# Varying a nanobody against ParB, one side chain at a time

The target was ParB, a bacterial protein that helps partition chromosomes between daughter cells. The site addressed by the binder, a 117-residue nanobody, was a mostly helical surface where hydrophobic side chains lay among several glutamates.

Target sequence: MISKIGRFLDPIIVVRAQKPLEETVTYWTPNGHHRLSAMKTLGAKSITAIVVPEPSVAYQILALNTEKAHNLREKSLEVIRMYREFAHIGELGEDACVLEFEEPAFITLGLCYEARPRFSGGAYHPVLKRLDNFLTCSCREALKTRQERAKRLLELDDLIVEKVEALKARGLTSPYLKSFVVARVNPIRFRPKDAPPLSFDDAIDRMKTAAEKFTPDKIRTEDLAKSGGTPDEVE

Starting nanobody: QWQLVESGGGLVQAGGSLRLSCTASGFMVRRALTGWYRQTAGNEREWVAFIPLNGVTKYADSVKGRFTISRDNAKNTVYLQMNSLKPEDTAVYYCAAISISQPELSWGQGTPVTVSS

Predicted starting complex, target first:
Amino acid sequence: MISKIGRFLDPIIVVRAQKPLEETVTYWTPNGHHRLSAMKTLGAKSITAIVVPEPSVAYQILALNTEKAHNLREKSLEVIRMYREFAHIGELGEDACVLEFEEPAFITLGLCYEARPRFSGGAYHPVLKRLDNFLTCSCREALKTRQERAKRLLELDDLIVEKVEALKARGLTSPYLKSFVVARVNPIRFRPKDAPPLSFDDAIDRMKTAAEKFTPDKIRTEDLAKSGGTPDEVE
Amino acid sequence: QWQLVESGGGLVQAGGSLRLSCTASGFMVRRALTGWYRQTAGNEREWVAFIPLNGVTKYADSVKGRFTISRDNAKNTVYLQMNSLKPEDTAVYYCAAISISQPELSWGQGTPVTVSS
């Protein structure tokens, strides 16, 4: 059930046409046709777009952002499928398989993607790279801890998404809204180098508290212009 | 398509030795976690040994000290050296592999090993 134009806050990328591409269109889009068609079907009068100065820039932005999001989701799901096979064995520790798993974050994110198919995990990946760790017990034993970490991250995600929707309701648009909100609530952003490491649970609790205090009404358009990272995944 | 072909099984006396080979195609063994399982009639396959990407081998308790898993990257082959064999080691031995690009276990056809008393 589609309720608001705001559900399509991710802007399409358009290039000002220097030559007509097909017909009398002033702008064209390399990959926005599906979203544009969906908005027209819903009766939308307009759509948000990022205008770039030339086609090569548009293709570079699209290719980089799509590849990053696809790679994270696909890799995380592949890692958790492999992890579940290892959990059946019982004698293999996570720390014995670090090359196979690559990053502990892929295990935790993989469980989030399994549990919530529309989960957008890219915003959390930089945070998890600093917080998550390989566990020293077997994958069978460690899976319980991994499931709890995924559950806690999904609980945080509920709060983050609520704040993202509030920004969208104010008309603020960006493909990086979720990453922006996560960065603002990130507790390790300014920690001293020699400070004791935050536990995963302590960091998530601090992020939940900061997310509750996050004030969408005070966010300005120029604040969004400084943000970047992995774009929000389609939900 | 990943393929794994076992060889080297057969009949051997208790106390003897046997070397199983598993030749892979469709992937490089140095980029996969590879290992051996075995199965007796009417039972589930049981894990015997793994060699992860870092090369630090792992063994089931029942075979530690008697079996050695290794790989030859140039021949794209994984080996199981089985020493001090016991009648309890009688089983069909299966090569298995898994990696990030193929995140479910892939299996060979199996090679039977019989250890006579």
């Amino acid at each position: 059930m589609i309720s608001k134009i705001g559900r399509f806050l991710d802007p399409i990328i358009v290039v000002r046409a220097q030559k007509p591409l097909e017909e009398t269109v002033t702008y064209w889009t390399p990959n926005g046709h599906h979203r544009l068609s969906a908005m027209k079907t819903l009766g939308a009068k307009s759509i948000t777009a990022i205008v770039v100065p030339e086609p090569s820039v548009a293709y570079q932005i699209l290719a980089l952002n799509t590849e990053k999001a696809h790679n994270l989701r696909e890799k995380s799901l592949e890692v958790i499928r492999m992890y579940r096979e290892f959990a059946h064995i019982g004698e293999l520790g996570e720390d014995a398989c670090v090359l196979e798993f690559e990053e502990p974050a892929f295990i935790t994110l993989g469980l989030c993607y399994e549990a919530r198919p529309r989960f957008s995990g890219g915003a959390y990946h930089p945070v998890l790279k600093r917080l998550d760790n390989f566990l020293t017990c077997s994958c069978r034993e460690a899976l319980k801890t991994r499931q709890e970490r995924a559950k806690r991250l999904l609980e945080l995600d509920d709060l983050i998404v609520e704040k993202v929707e509030a920004l969208k309701a104010r008309g603020l648009t960006s493909p990086y809204l979720k990453s922006f909100v996560v960065a603002r609530v990130n507790p390790i952003r300014f920690r001293p180098k020699d400070a004791p490491p935050l536990s995963f649970d302590d960091a998530i609790d601090r992020m939940k508290t900061a997310a509750e205090k996050f004030t969408p009404d005070k966010i300005r358009t120029e604040d969004l212009a400084k943000s970047g990272g992995t774009p929000d995944e389609v939900e | 398509q990943w393929q794994l072909v076992e060889s080297g099984g057969g009949l051997v006396q208790a106390g003897g030795s046997l070397r199983l080979s598993c030749t892979a195609s469709g992937f490089m063994v140095r980029r996969a976690l590879t290992g051996w399982y075995r199965q007796t009639a009417g039972n589930e396959r049981e894990w015997v040994a793994f060699i992860p990407l870092n090369g630090v081998t792992k063994y089931a308790d029942s075979v530690k000290g008697r079996f050695t898993i290794s790989r030859d990257n140039a021949k794209n082959t994984v080996y199981l050296q089985m020493n001090s064999l016991k009648p309890e080691d009688t089983a069909v031995y299966y090569c298995a592999a898994i990696s990030i690009s193929q995140p479910e276990l892939s299996w060979g056809q199996g090679t039977p090993v019989t250890v006579s008393s």

All structures and binding effects here were computed from models, and none was measured. Residues are numbered sequentially along each chain, without an antibody numbering scheme.

At the start, the nanobody's CDR1 loop placed Leu33 against target Phe86 and Glu100. Framework Trp47 and CDR2 residues Phe50 and Lys58 together covered target Ile89, Glu91 and Leu92, while binder Leu53 and Asn54 met target Leu99. CDR3 laid Ile98, Ile100 and Pro103 along the target's helical stretch from Lys75 to Phe86. Each round made one change to the best design so far, called the template.

## Round 1: P52E

P52E put glutamate in place of CDR2 Pro52, which only grazed target Ala96 and Glu100. The change seemed to hurt predicted binding badly, and the template was kept.

The variant could not be placed reliably on the target, so its contacts were unknown. Repulsion between the new carboxylate and target Glu100 was a plausible cause.

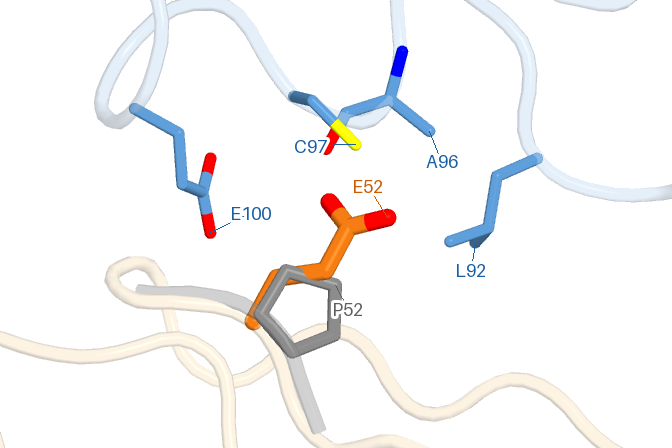
P52E laid onto the template's pose, with the old side chain in gray, the new one in orange and target Leu92, Ala96, Cys97 and Glu100 in blue. Here and below, any dashes link polar atoms that lie close in one sampled model; the text follows the consensus of the predictions, so the two can differ.

## Round 2: N54I

N54I replaced CDR2 Asn54, which rested against target Leu99, with isoleucine. When this change was modeled, the complex was strongly destabilized, so Asn54 stayed.

No trustworthy binding arrangement emerged. A hydrophobic residue might seem a natural partner for leucine, but asparagine often supports tight turns, and the loop may have depended on it for its shape.

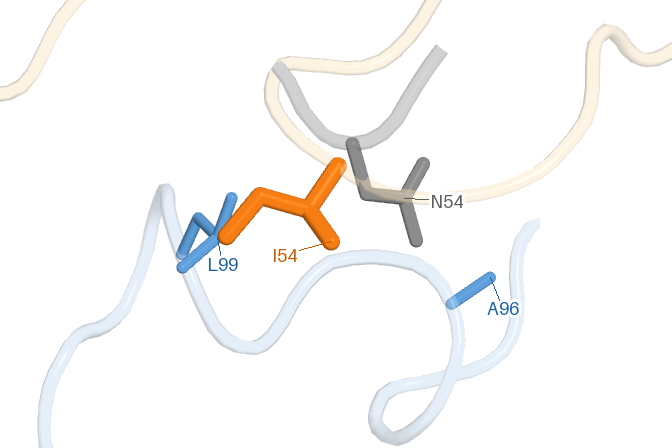
N54I laid onto the template's pose, beside target Ala96 and Leu99.

## Round 3: L33F

L33F exchanged CDR1 Leu33, in contact with target Phe86 and Glu100, for phenylalanine. With this change, the nanobody was predicted to bind far better, and the variant became the template.

Phe33 kept both contacts and also reached target Leu92, which binder Phe50 no longer lay against. The larger, flat ring probably filled the hydrophobic space between target Phe86 and Leu92 more completely than leucine had.

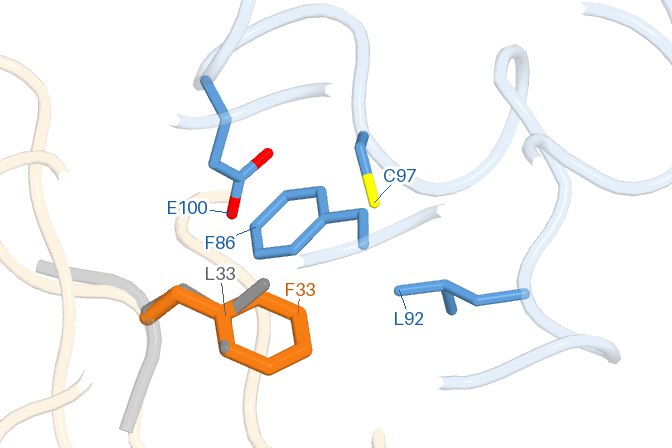
L33F among target Phe86, Leu92, Cys97 and Glu100.

## Round 4: F33D

F33D substituted aspartate for the binder ring that lay against target Phe86, Leu92 and Glu100. In the prediction, this appeared to harm binding severely, and Phe33 was retained.

The model gave no dependable picture of the complex. Aspartate presumably left the hydrophobic space unfilled while bringing a negative charge close to target Glu100.

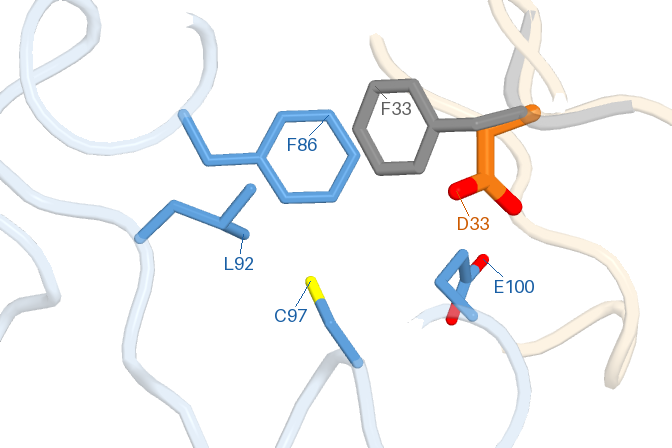
F33D laid onto the template's pose, with target Phe86, Leu92, Cys97 and Glu100.

## Round 5: F33Y

F33Y added a hydroxyl to the same ring, between target Phe86, Leu92 and Glu100. The modeled complex was greatly destabilized, and the template again kept Phe33.

The variant's position on the target was uncertain. A buried hydroxyl needs both room and a hydrogen-bond partner, and this spot may have lacked either.

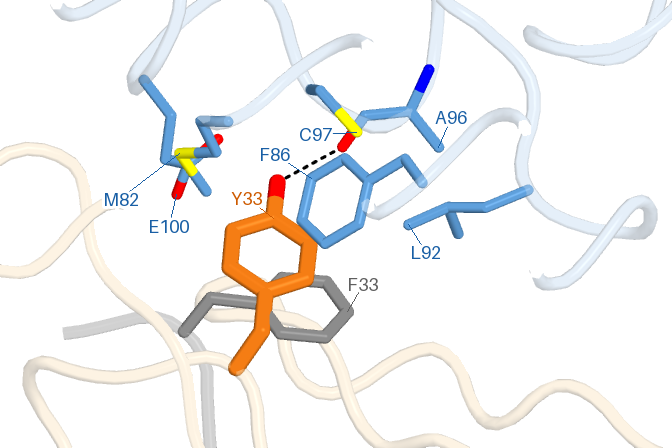
F33Y with target Met82, Phe86, Leu92, Ala96, Cys97 and Glu100.

## Round 6: P52Y

P52Y introduced tyrosine at CDR2 Pro52, which made only glancing contact with target Ala96 and Glu100. The resulting nanobody was expected to bind better, and it became the template, now carrying Phe33 and Tyr52.

Tyr52 settled against target Ala96, Cys97 and Glu100, probably covering surface that proline was too short to reach. Elsewhere, binder Phe50 regained target Leu92 and binder Ile100 reached target Glu102, while binder Asn54 drew away from target Leu99.

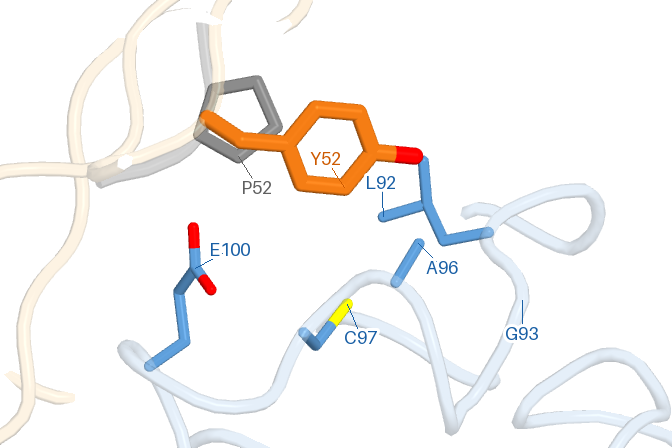
P52Y near target Leu92, Gly93, Ala96, Cys97 and Glu100.

## Round 7: I100N

I100N placed asparagine at CDR3 Ile100, which touched target Lys75, Glu78, Val79 and Glu102. The change seemed to weaken predicted binding and was set aside.

Asn100 formed hydrogen bonds to target Glu102 and to the backbone of target Glu100, but the isoleucine's packing was gone. Polar groups must give up water to bond with each other, so the new bonds probably repaid less than the lost packing had provided.

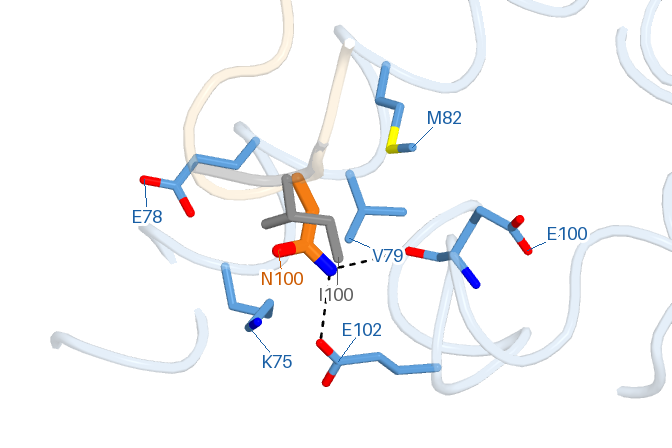
I100N with target Lys75, Glu78, Val79, Met82, Glu100 and Glu102.

## Round 8: T34S

T34S removed a methyl group from CDR1 Thr34, which had no consistent contact with the target. When it was modeled, the stability of the complex was essentially unaffected, and the template kept threonine.

Ser34 made no lasting contact either. A conservative change outside the contact surface apparently mattered little, even right beside binder Phe33.

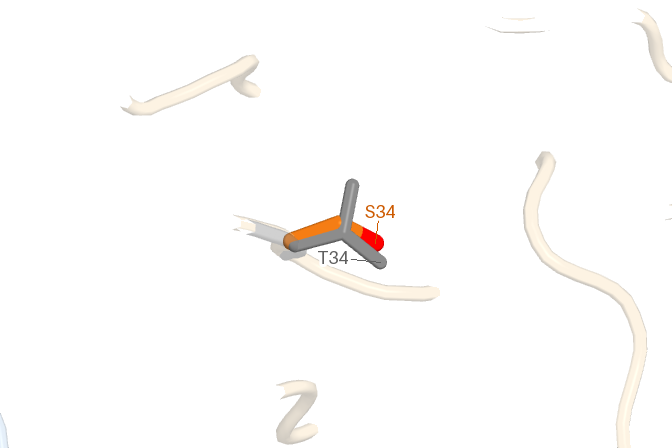
T34S, with no target residue close enough to be drawn.

## Round 9: N54M

N54M put methionine at CDR2 Asn54, which by now only brushed target Leu99. With methionine there, the nanobody was predicted to bind far worse, so the change was dropped.

Met54 did lie against target Leu99, and binder Ile100 traded target Glu102 for Met82. These contacts did not explain so large a loss. Together with N54I, the result suggested that the loop needed asparagine's polarity or backbone preferences more than a hydrophobic contact.

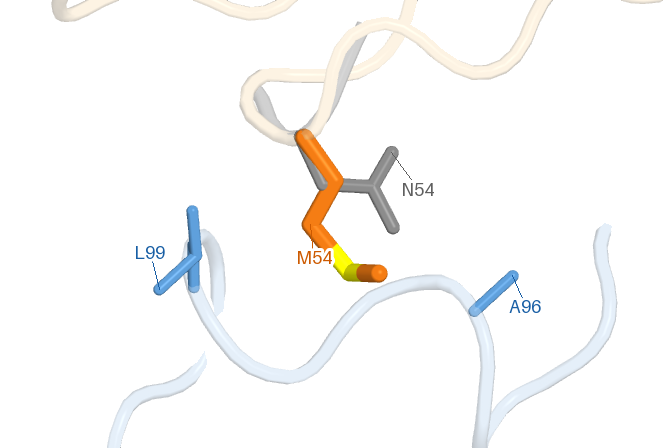
N54M beside target Ala96 and Leu99, with the template laid onto the variant's pose.

## Round 10: I100W

I100W swapped in tryptophan for CDR3 Ile100, which sat against target Lys75, Glu78, Val79 and Glu102. This appeared very damaging to computed binding, and isoleucine was kept.

No reliable pose was obtained. The rigid double ring was probably too large for the space that isoleucine occupied.

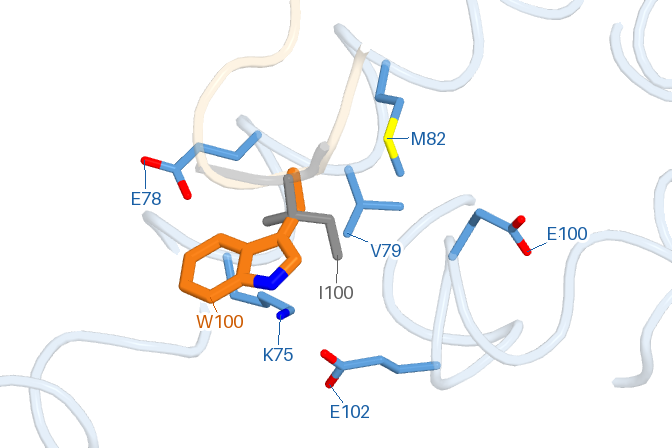
I100W with target Lys75, Glu78, Val79, Met82, Glu100 and Glu102.

## Round 11: S99I

S99I replaced CDR3 Ser99, in marginal contact with target Met82, with isoleucine. The modeled complex became much less stable, and Ser99 remained.

How this variant sat on the target was unclear. A bulky, branched side chain may have distorted the loop and displaced its neighbors, binder Ile98 and Ile100, which both lay against the target.

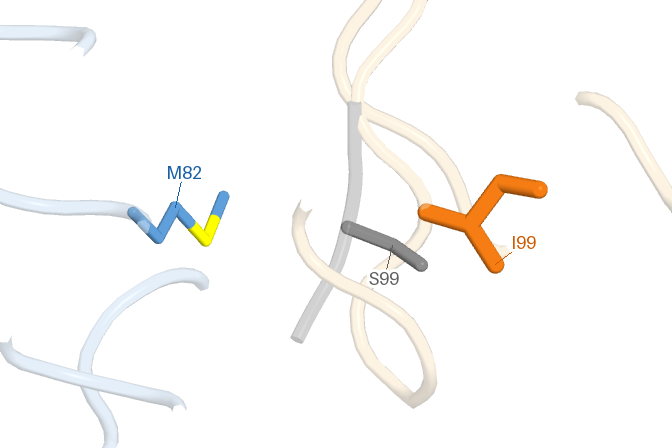
S99I laid onto the template's pose, next to target Met82.

## Round 12: K58N

K58N put asparagine at CDR2 Lys58, which lay along target Glu91 and Leu92 and hydrogen-bonded to the Glu91 backbone. The variant was predicted to bind worse, so the template kept lysine.

Asn58 only grazed target Glu91, and binder Ile100 exchanged target Glu102 for Met82. Asparagine was probably too short to reproduce either the packing or the hydrogen bond.

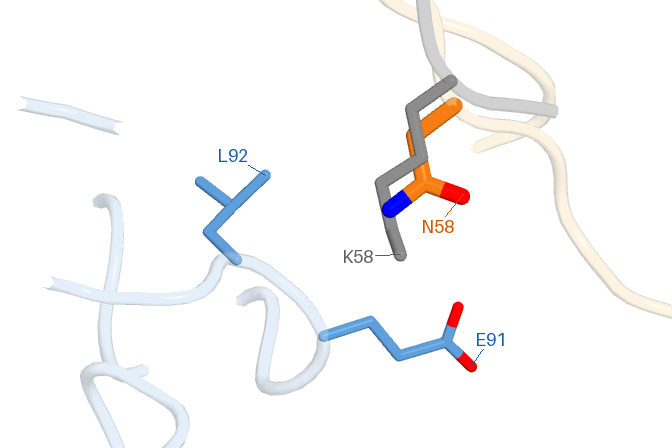
K58N beside target Glu91 and Leu92.

## Round 13: L105F

L105F introduced phenylalanine at CDR3 Leu105, which lightly brushed target Glu85. The change seemed to help predicted binding, and Phe105 joined Phe33 and Tyr52 in the template.

The ring rested on target Glu85 and Ile89, although binder Phe50 lost its contact with target Leu92. The broader side chain likely buried more surface around target Ile89.

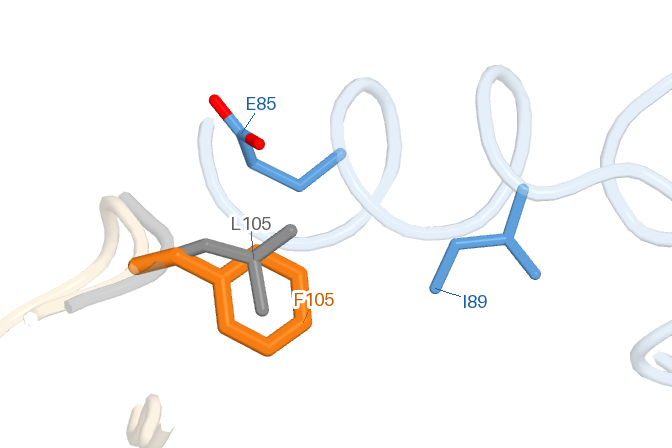
L105F beside target Glu85 and Ile89.

## Round 14: I100R

I100R placed arginine at CDR3 Ile100, which now touched target Lys75, Glu78, Val79, Phe101 and Glu102. When this was modeled, the complex was destabilized, and Ile100 stayed.

Arg100 formed salt bridges with target Glu78 and Glu102 and lay against Val79 and Met82. Elsewhere, binder Tyr37, Phe50 and Asn54 gained contacts, while binder Trp47 lost target Ile89 and binder Lys58 lost target Leu92. The salt bridges may not have offset the cost of partly burying a charge and losing isoleucine's fit.

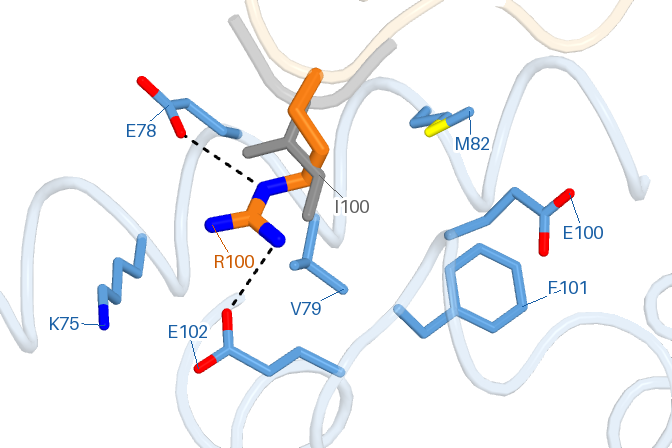
I100R with target Lys75, Glu78, Val79, Met82, Glu100, Phe101 and Glu102.

## Round 15: Y52N

Y52N substituted asparagine for CDR2 Tyr52, which covered target Ala96, Cys97 and Glu100. The nanobody was expected to bind far worse, and tyrosine was retained.

Asn52 merely skimmed target Leu99 and Glu100. Binder Trp47 and Phe50 left target Ile89, and binder Leu53 left target Leu99. New contacts, including a salt bridge from binder Glu44 to target Arg140, apparently did not compensate. Without the ring, the nanobody may have shifted on the site.

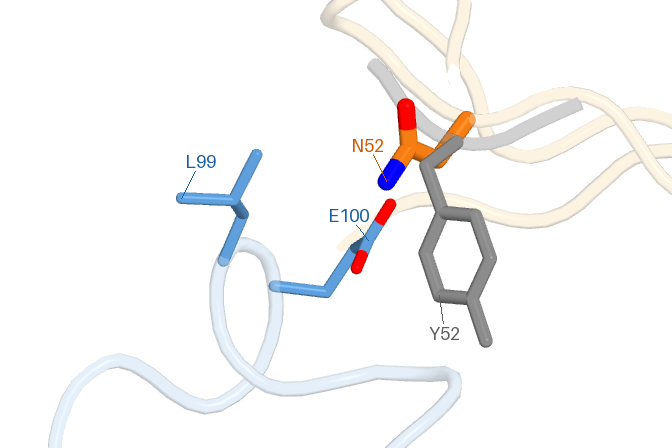
Y52N near target Leu99 and Glu100, with the template laid onto the variant's pose.

## What this target wanted from a binder

The best design in the series carried L33F, P52Y and L105F. It was predicted to bind far better than the start, with a confidently modeled interface.

Final nanobody: QWQLVESGGGLVQAGGSLRLSCTASGFMVRRAFTGWYRQTAGNEREWVAFIYLNGVTKYADSVKGRFTISRDNAKNTVYLQMNSLKPEDTAVYYCAAISISQPEFSWGQGTPVTVSS

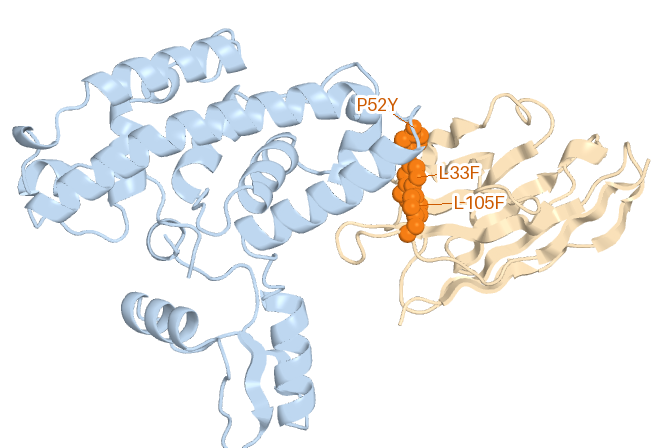
The final complex, with the target in pale blue, the nanobody in pale orange and the side chains changed from the start as orange spheres.

The predictions favored close packing, despite the site's many glutamates. Aromatic rings suited three binder positions: Phe33 against target Phe86 and Leu92, Tyr52 over target Ala96 and Cys97, and Phe105 against target Glu85 and Ile89. Binder Trp47 and Phe50 also covered target Ile89, while binder Ile98, Ile100 and Pro103 followed the helix, with position 100 preferring a medium-sized hydrophobic side chain. Binder Leu53 and the long Lys58 combined packing with hydrogen bonds to target Glu100 and Glu91, respectively.

The predictions disfavored acidic residues at binder positions 33 and 52, a hydroxyl on ring 33, and asparagine at 52, 58 or 100. Neither tryptophan's bulk nor arginine's salt bridges matched isoleucine at 100. Binder Asn54 and Ser99 were best left small and polar, since each hydrophobic replacement tried there was predicted to bind far worse.